# Mutating a nanobody against the Ser/Thr protein kinase RdoA

Target, RdoA (MazF antagonist) from an unclassified Paenibacillus: MIPSNFVFHEQEARAIDFGACGFGYYLFDLGWTLSYIHPAFRDQLLESYTQQFDLPHNYVQRLEGFFVAAQLETMNFWLGLPEANEWLPCHISKLARREFKRYVNKEEFLFSGTPYWE

Starting nanobody, numbered sequentially along the chain: QVQLVESGGGSVQAGGSLRLSCAASGSTSNIQIWGWFRQAPGKEREGVAALVLDLGAIYYANSVKGRFTVSLDNAKNTVYLQMNSLKPEDTALYYCAALEAVPFGGYYYPREYYWGQGTQVTVSA

Here is the predicted structure of the unmutated complex.
Amino acid sequence: MIPSNFVFHEQEARAIDFGACGFGYYLFDLGWTLSYIHPAFRDQLLESYTQQFDLPHNYVQRLEGFFVAAQLETMNFWLGLPEANEWLPCHISKLARREFKRYVNKEEFLFSGTPYWE
Amino acid sequence: QVQLVESGGGSVQAGGSLRLSCAASGSTSNIQIWGWFRQAPGKEREGVAALVLDLGAIYYANSVKGRFTVSLDNAKNTVYLQMNSLKPEDTALYYCAALEAVPFGGYYYPREYYWGQGTQVTVSA
Repeated sequence: MIPSNFVFHEQEARAIDFGACGFGYYLFDLGWTLSYIHPAFRDQLLESYTQQFDLPHNYVQRLEGFFVAAQLETMNFWLGLPEANEWLPCHISKLARREFKRYVNKEEFLFSGTPYWE
Repeated sequence: QVQLVESGGGSVQAGGSLRLSCAASGSTSNIQIWGWFRQAPGKEREGVAALVLDLGAIYYANSVKGRFTVSLDNAKNTVYLQMNSLKPEDTALYYCAALEAVPFGGYYYPREYYWGQGTQVTVSA
């Protein structure tokens, strides 16, 4: 979920200092949110976001990294719940064939292709 | 465990209107995103509109903005696509889609994406 009023704009010296560090957290949050938005609509979400915030020039690469991090965090959580994770091997297999395959091959995956959960 | 059934397709002349319906049945309580997609013969499936409940947001493909409107009737578990000012390039098989997702640490965690069988829309010049 993108925080509605927590923004990148710098109004205070302390906010500016942690704003640079905080950009990584907002990109992680955005990368996670994008992970459950179908690729067909991700550019529309980002367009809405950039009306309020600037993105760094390599934002796609960073968002894809945070997408991957979010999936690894999810896998770690669900691996600990074997009675509730019967679906997990299928999701891991799809990730390996789809987003993760393109990511390790240094190919962009954010705006095209079939998402792993489809 | 979710079945989606589209209806309302048909043939119209350019400039006309159609309203598509998508009725959902089964275990629908965890549907977080409703979407409309379309596929013309020989082309890839493309997104038309999405309604994202957790964000309170609606997204449209640029080619349909201002002409198409998506809406949801929660009481009927039915999503609609109102299509106005139709053009021949809108001719396609239109699919309803629904994403089941559950809360996870302040985010959502997708479980399954369900598709309808599609309804044909044909727009003649």

Every structure and change in binding described here was predicted by computation, not measured.

1. F104H+Y107R, in CDR3, was evaluated and predicted to bind more strongly than the starting design. H104 kept the contact with target F77. R107 gave up target M1, lay against F28 and W32, and formed a salt bridge with D29. That charge pairing plausibly helped, though neither mutation was tested alone. Both were carried forward.

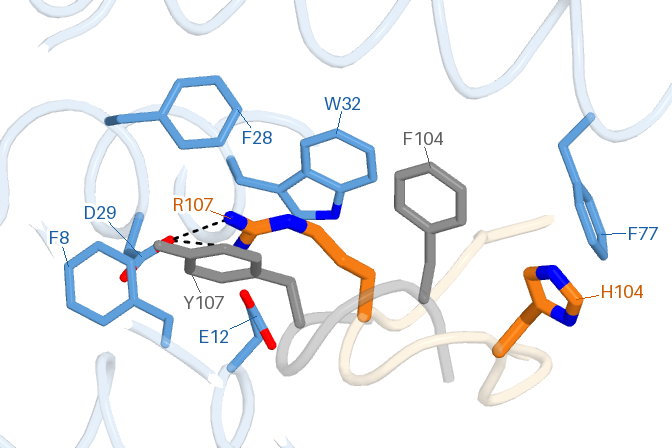
F104H+Y107R near target F28, D29, W32 and F77, with the old binder overlaid on the new pose (old side chains gray, new orange, target blue). Throughout, dashed lines are the polar contacts of just the one model drawn; the description keeps to bonds found in a majority of the models.

2. Y59M+V102K tended to worsen predicted binding relative to the best design so far, and was dropped. M59 added target I37 to the tyrosine's partners F41, Q44 and L45, while K102 reached target F77 and L81 besides W78. However, the pose shifted and binder V52 left I37, perhaps outweighing these gains.

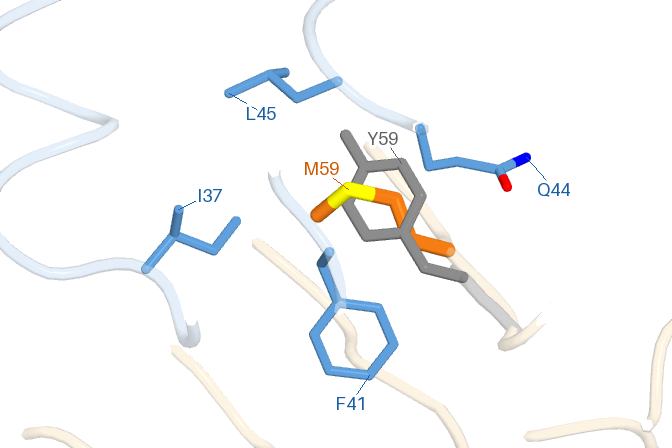
Y59M beside target I37, F41, Q44 and L45.

3. Y109R+R111V was flagged for a large fall in predicted affinity and discarded. R109 formed a salt bridge with target E73 but lost T74. V111 still touched target W78 and W87, without arginine's bonds to E86 and the A84 backbone. The new charge pair apparently could not offset the losses.

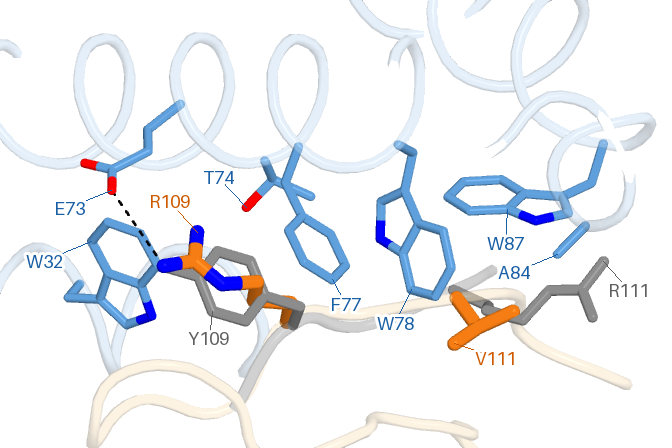
Y109R+R111V among target E73, T74, W78, A84 and W87.

4. Carrying D54N+V102I+R111P, the nanobody was expected to bind far more weakly, and was set aside. N54 lost the hydrogen bond to target Y36, I102 left W78, and P111 moved to target Y36, Y116 and W117. In the shifted pose, binder R107 traded target D29 for E73 and binder Y108 lost its backbone bond to W32. Proline may have redirected the loop.

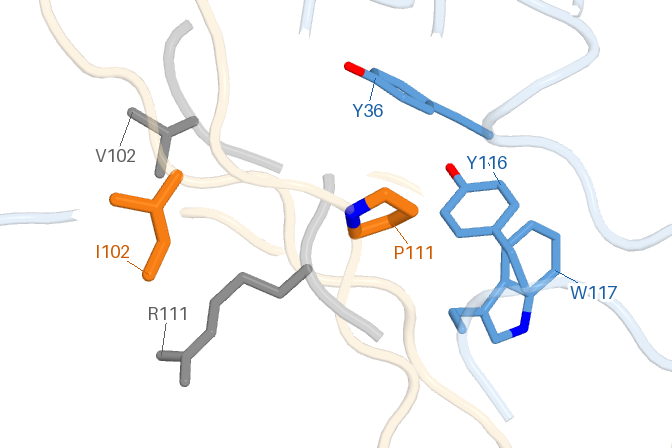
V102I+R111P near target Y36, Y116 and W117, with the old binder overlaid on the new pose.

5. The computed verdict on L99A+E112Y was reduced binding, so neither was kept. The small A99 touched target W117 instead of Y36, and Y112 retained target W87 but not H91. The nanobody moved, and its Y113 lost hydrogen bonds to the target backbone at Y36 and H38, a likely cost.

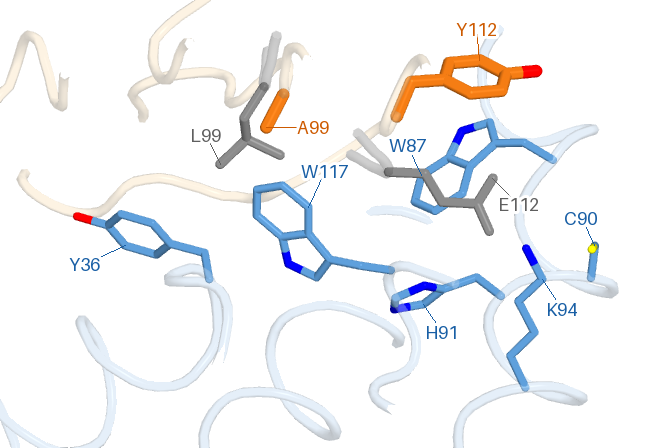
L99A+E112Y with target Y36, W87, H91 and W117.

6. R107G+Y108F was evaluated, modelled as weaker than the best design so far, and rejected. Glycine, lacking a side chain, surrendered target F28, W32 and the D29 salt bridge. F108 preserved the backbone bond to target W32 but lost Y36. A new hydrogen bond from binder Y109 to target E73 seemingly did not compensate.

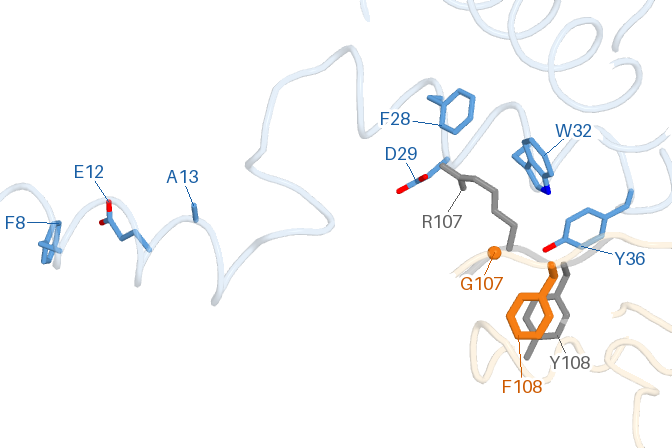
R107G+Y108F near target F28, D29, W32 and Y36.

7. L99Q+V102I+E112P tended to leave predicted binding alone and was not adopted. The polar Q99 only grazed target Y36, where leucine had rested. I102 added target F77 to W78, and P112 kept target W87 without H91. Gains and losses may have cancelled.

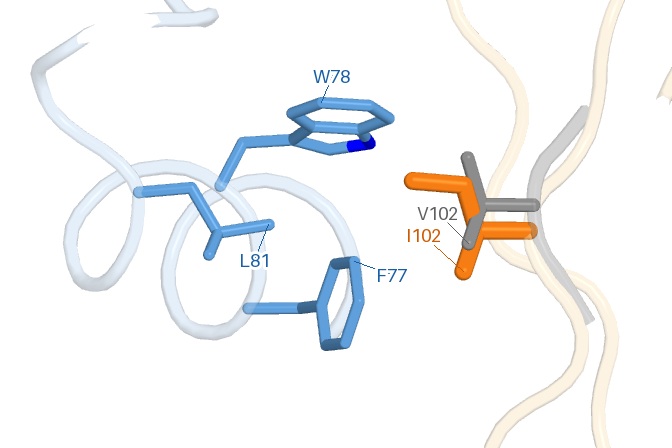
V102I beside target F77, W78 and L81.

8. R111K+E112P registered a rise in predicted affinity and became the best design so far. K111 stayed against target W78 and W87 but lost the bonds to A84 and E86, while P112 touched only W87. These contacts did not explain the gain, though proline may have steadied the loop.

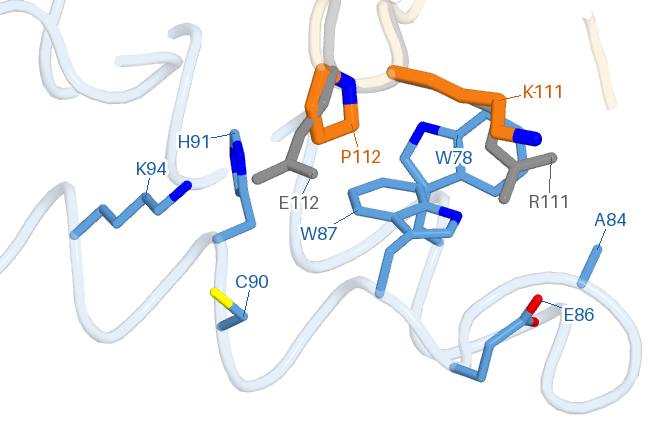
R111K+E112P among target W78, A84, E86, W87 and H91.

9. Carrying D54N+L99K+A101L, the nanobody was expected to bind more strongly, and all three mutations were kept. N54 preserved the hydrogen bond to target Y36, and K99 still lay against that ring. L101 joined them, where alanine had made no stable contact, and binder L55 gained target T33. Fuller enclosure of Y36 was a plausible cause.

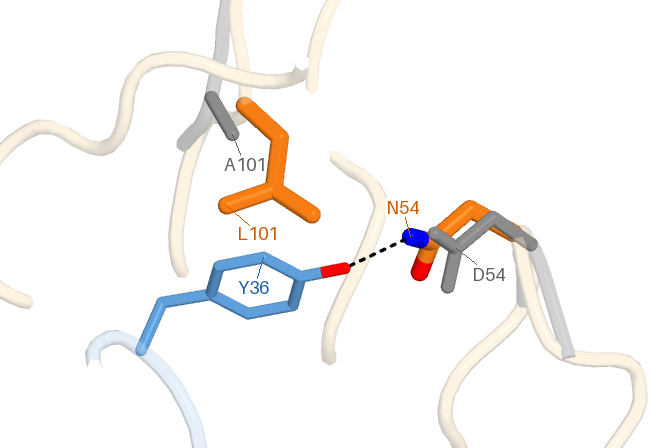
D54N+A101L around target Y36.

10. The computed verdict on Y59W+V102F+R107M was greatly reduced binding, and the set was discarded. No reliable pose emerged, so the new contacts were unknown. Methionine could not have kept the salt bridge to target D29, and the larger rings might have crowded the interface.

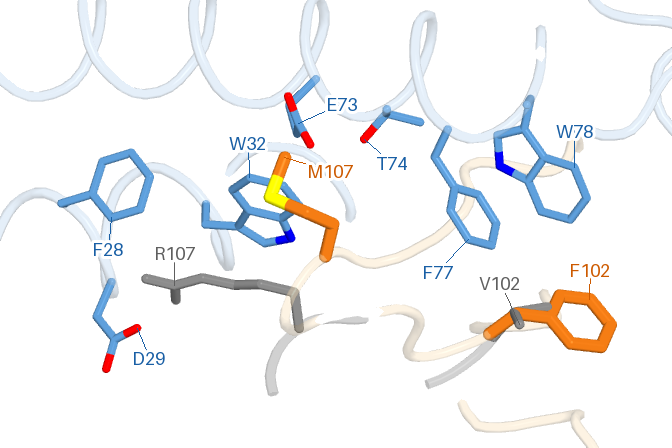
V102F+R107M overlaid on the earlier design's pose, near target F28, D29, W32, F77 and W78.

11. Y59N+P110F+P112L was evaluated and predicted to bind more weakly, so it was dropped. N59 hydrogen-bonded to target Q44 but lost L45. F110 exchanged target Y36 and T74 for W87, H91 and Y116, while L112 stayed on W87. Removing both prolines may also have loosened CDR3.

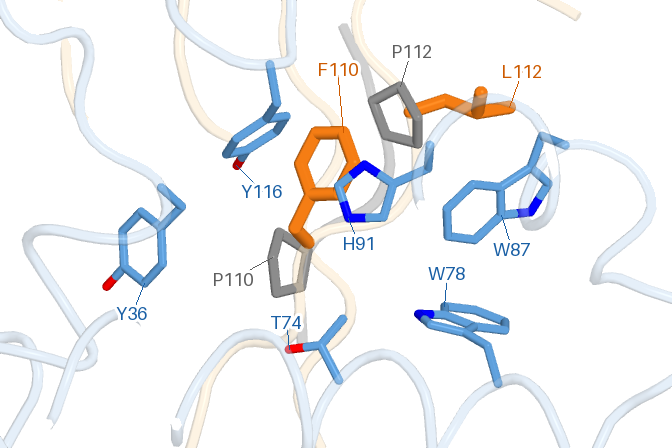
P110F+P112L among target Y36, T74, W78, W87, H91 and Y116.

12. Q32R+K111R tended to leave modelled binding unchanged and was not retained. Binder position 32 made no lasting contact either way. R111 touched target W78 and W87 as lysine had, hinting that the gain in trial 8 owed more to P112.

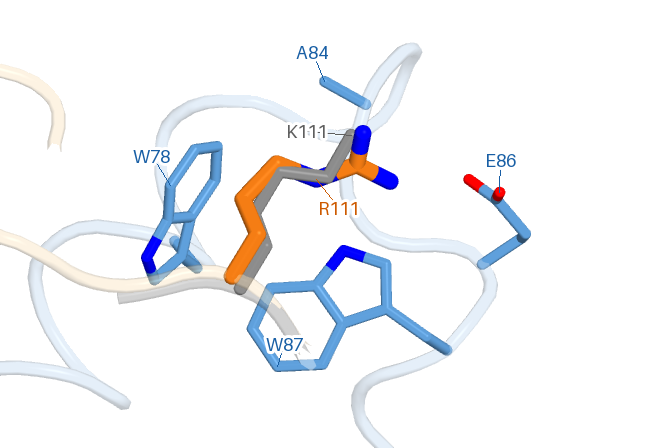
K111R near target W78, A84, E86 and W87.

13. A50W+Y109I was flagged for lower predicted affinity and rejected. W50 added target H38 to F41. I109 held target W32 and F77 and gained W78, but lost E73 and T74. Either tryptophan's bulk or the missing tyrosine ring could have been responsible.

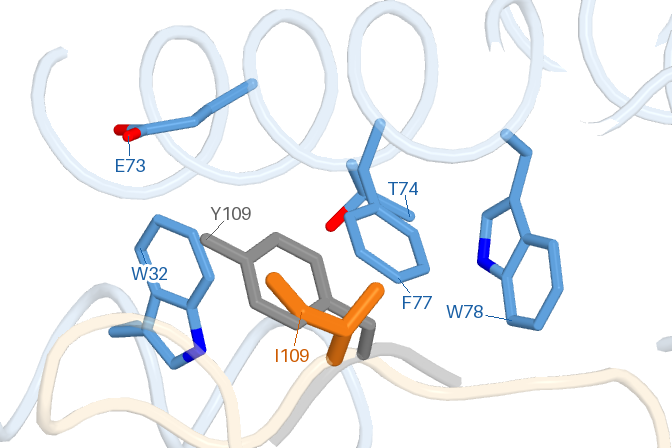
Y109I among target W32, E73, T74, F77 and W78.

14. Carrying V102Y+K111F, the nanobody was expected to bind about as well as the best design so far, which stayed in place. Y102 kept target F77 and W78, and F111 kept W78 and W87. This aromatic patch seemed to accept extra rings without rewarding them.

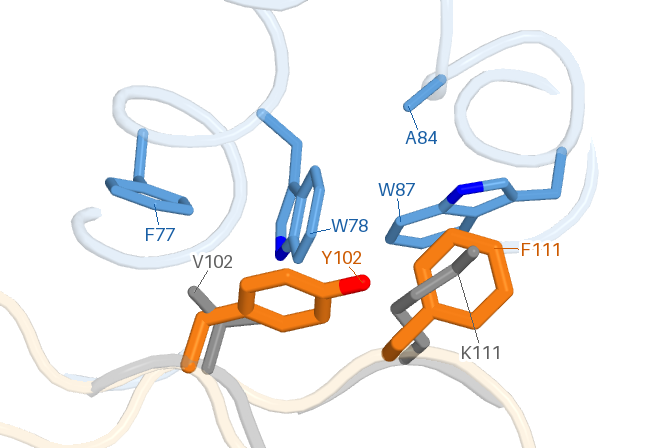
V102Y+K111F beside target F77, W78 and W87.

15. The computed verdict on L55V+L101T was reduced binding, and neither was kept. V55 only brushed target T33, and T101 lost its hold on target Y36. Both shorter, beta-branched side chains apparently lacked leucine's reach.

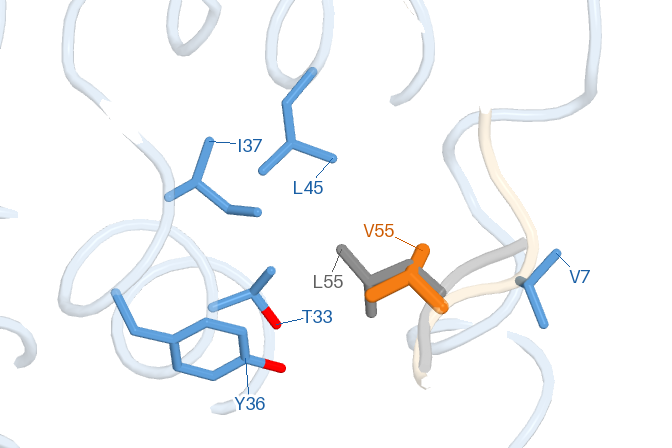
L55V near target T33, Y36 and I37.

The best design overall came from trial 9. It carried D54N+L99K+A101L+F104H+Y107R+R111K+E112P and was predicted to bind far better than the starting nanobody, with a confidently modelled interface.

Final sequence: QVQLVESGGGSVQAGGSLRLSCAASGSTSNIQIWGWFRQAPGKEREGVAALVLNLGAIYYANSVKGRFTVSLDNAKNTVYLQMNSLKPEDTALYYCAAKELVPHGGRYYPKPYYWGQGTQVTVSA

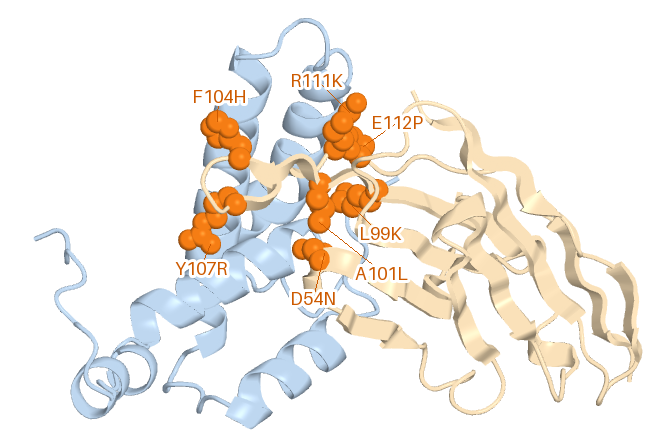
The final complex, with the target pale blue, the binder pale orange and side chains differing from the start as orange spheres.

Because mutations came in groups, the preferences at single positions remained inferences. The predictions favored surrounding target Y36 with a hydrogen-bonding side chain at binder position 54, a long aliphatic stretch at 99, leucine at 101, and the rings of Y108 and P110. They also favored arginine at 107, which paired with target D29 while lying against F28 and W32. Tyrosine suited binder position 59, against target F41, Q44 and L45, and position 109, between target W32, E73, T74 and F77. Leucine at 55 reached target T33, and proline at 112 met W87. Binder positions 102 and 111, facing target F77, W78 and W87, were more tolerant, accepting valine or tyrosine and lysine, arginine or phenylalanine, respectively.

The predictions disfavored designs that replaced binder R107, Y59 or Y109, shortened the side chains at 55, 99 or 101, or placed valine or proline at 111. Extra contacts did not pay when they came with a shifted pose.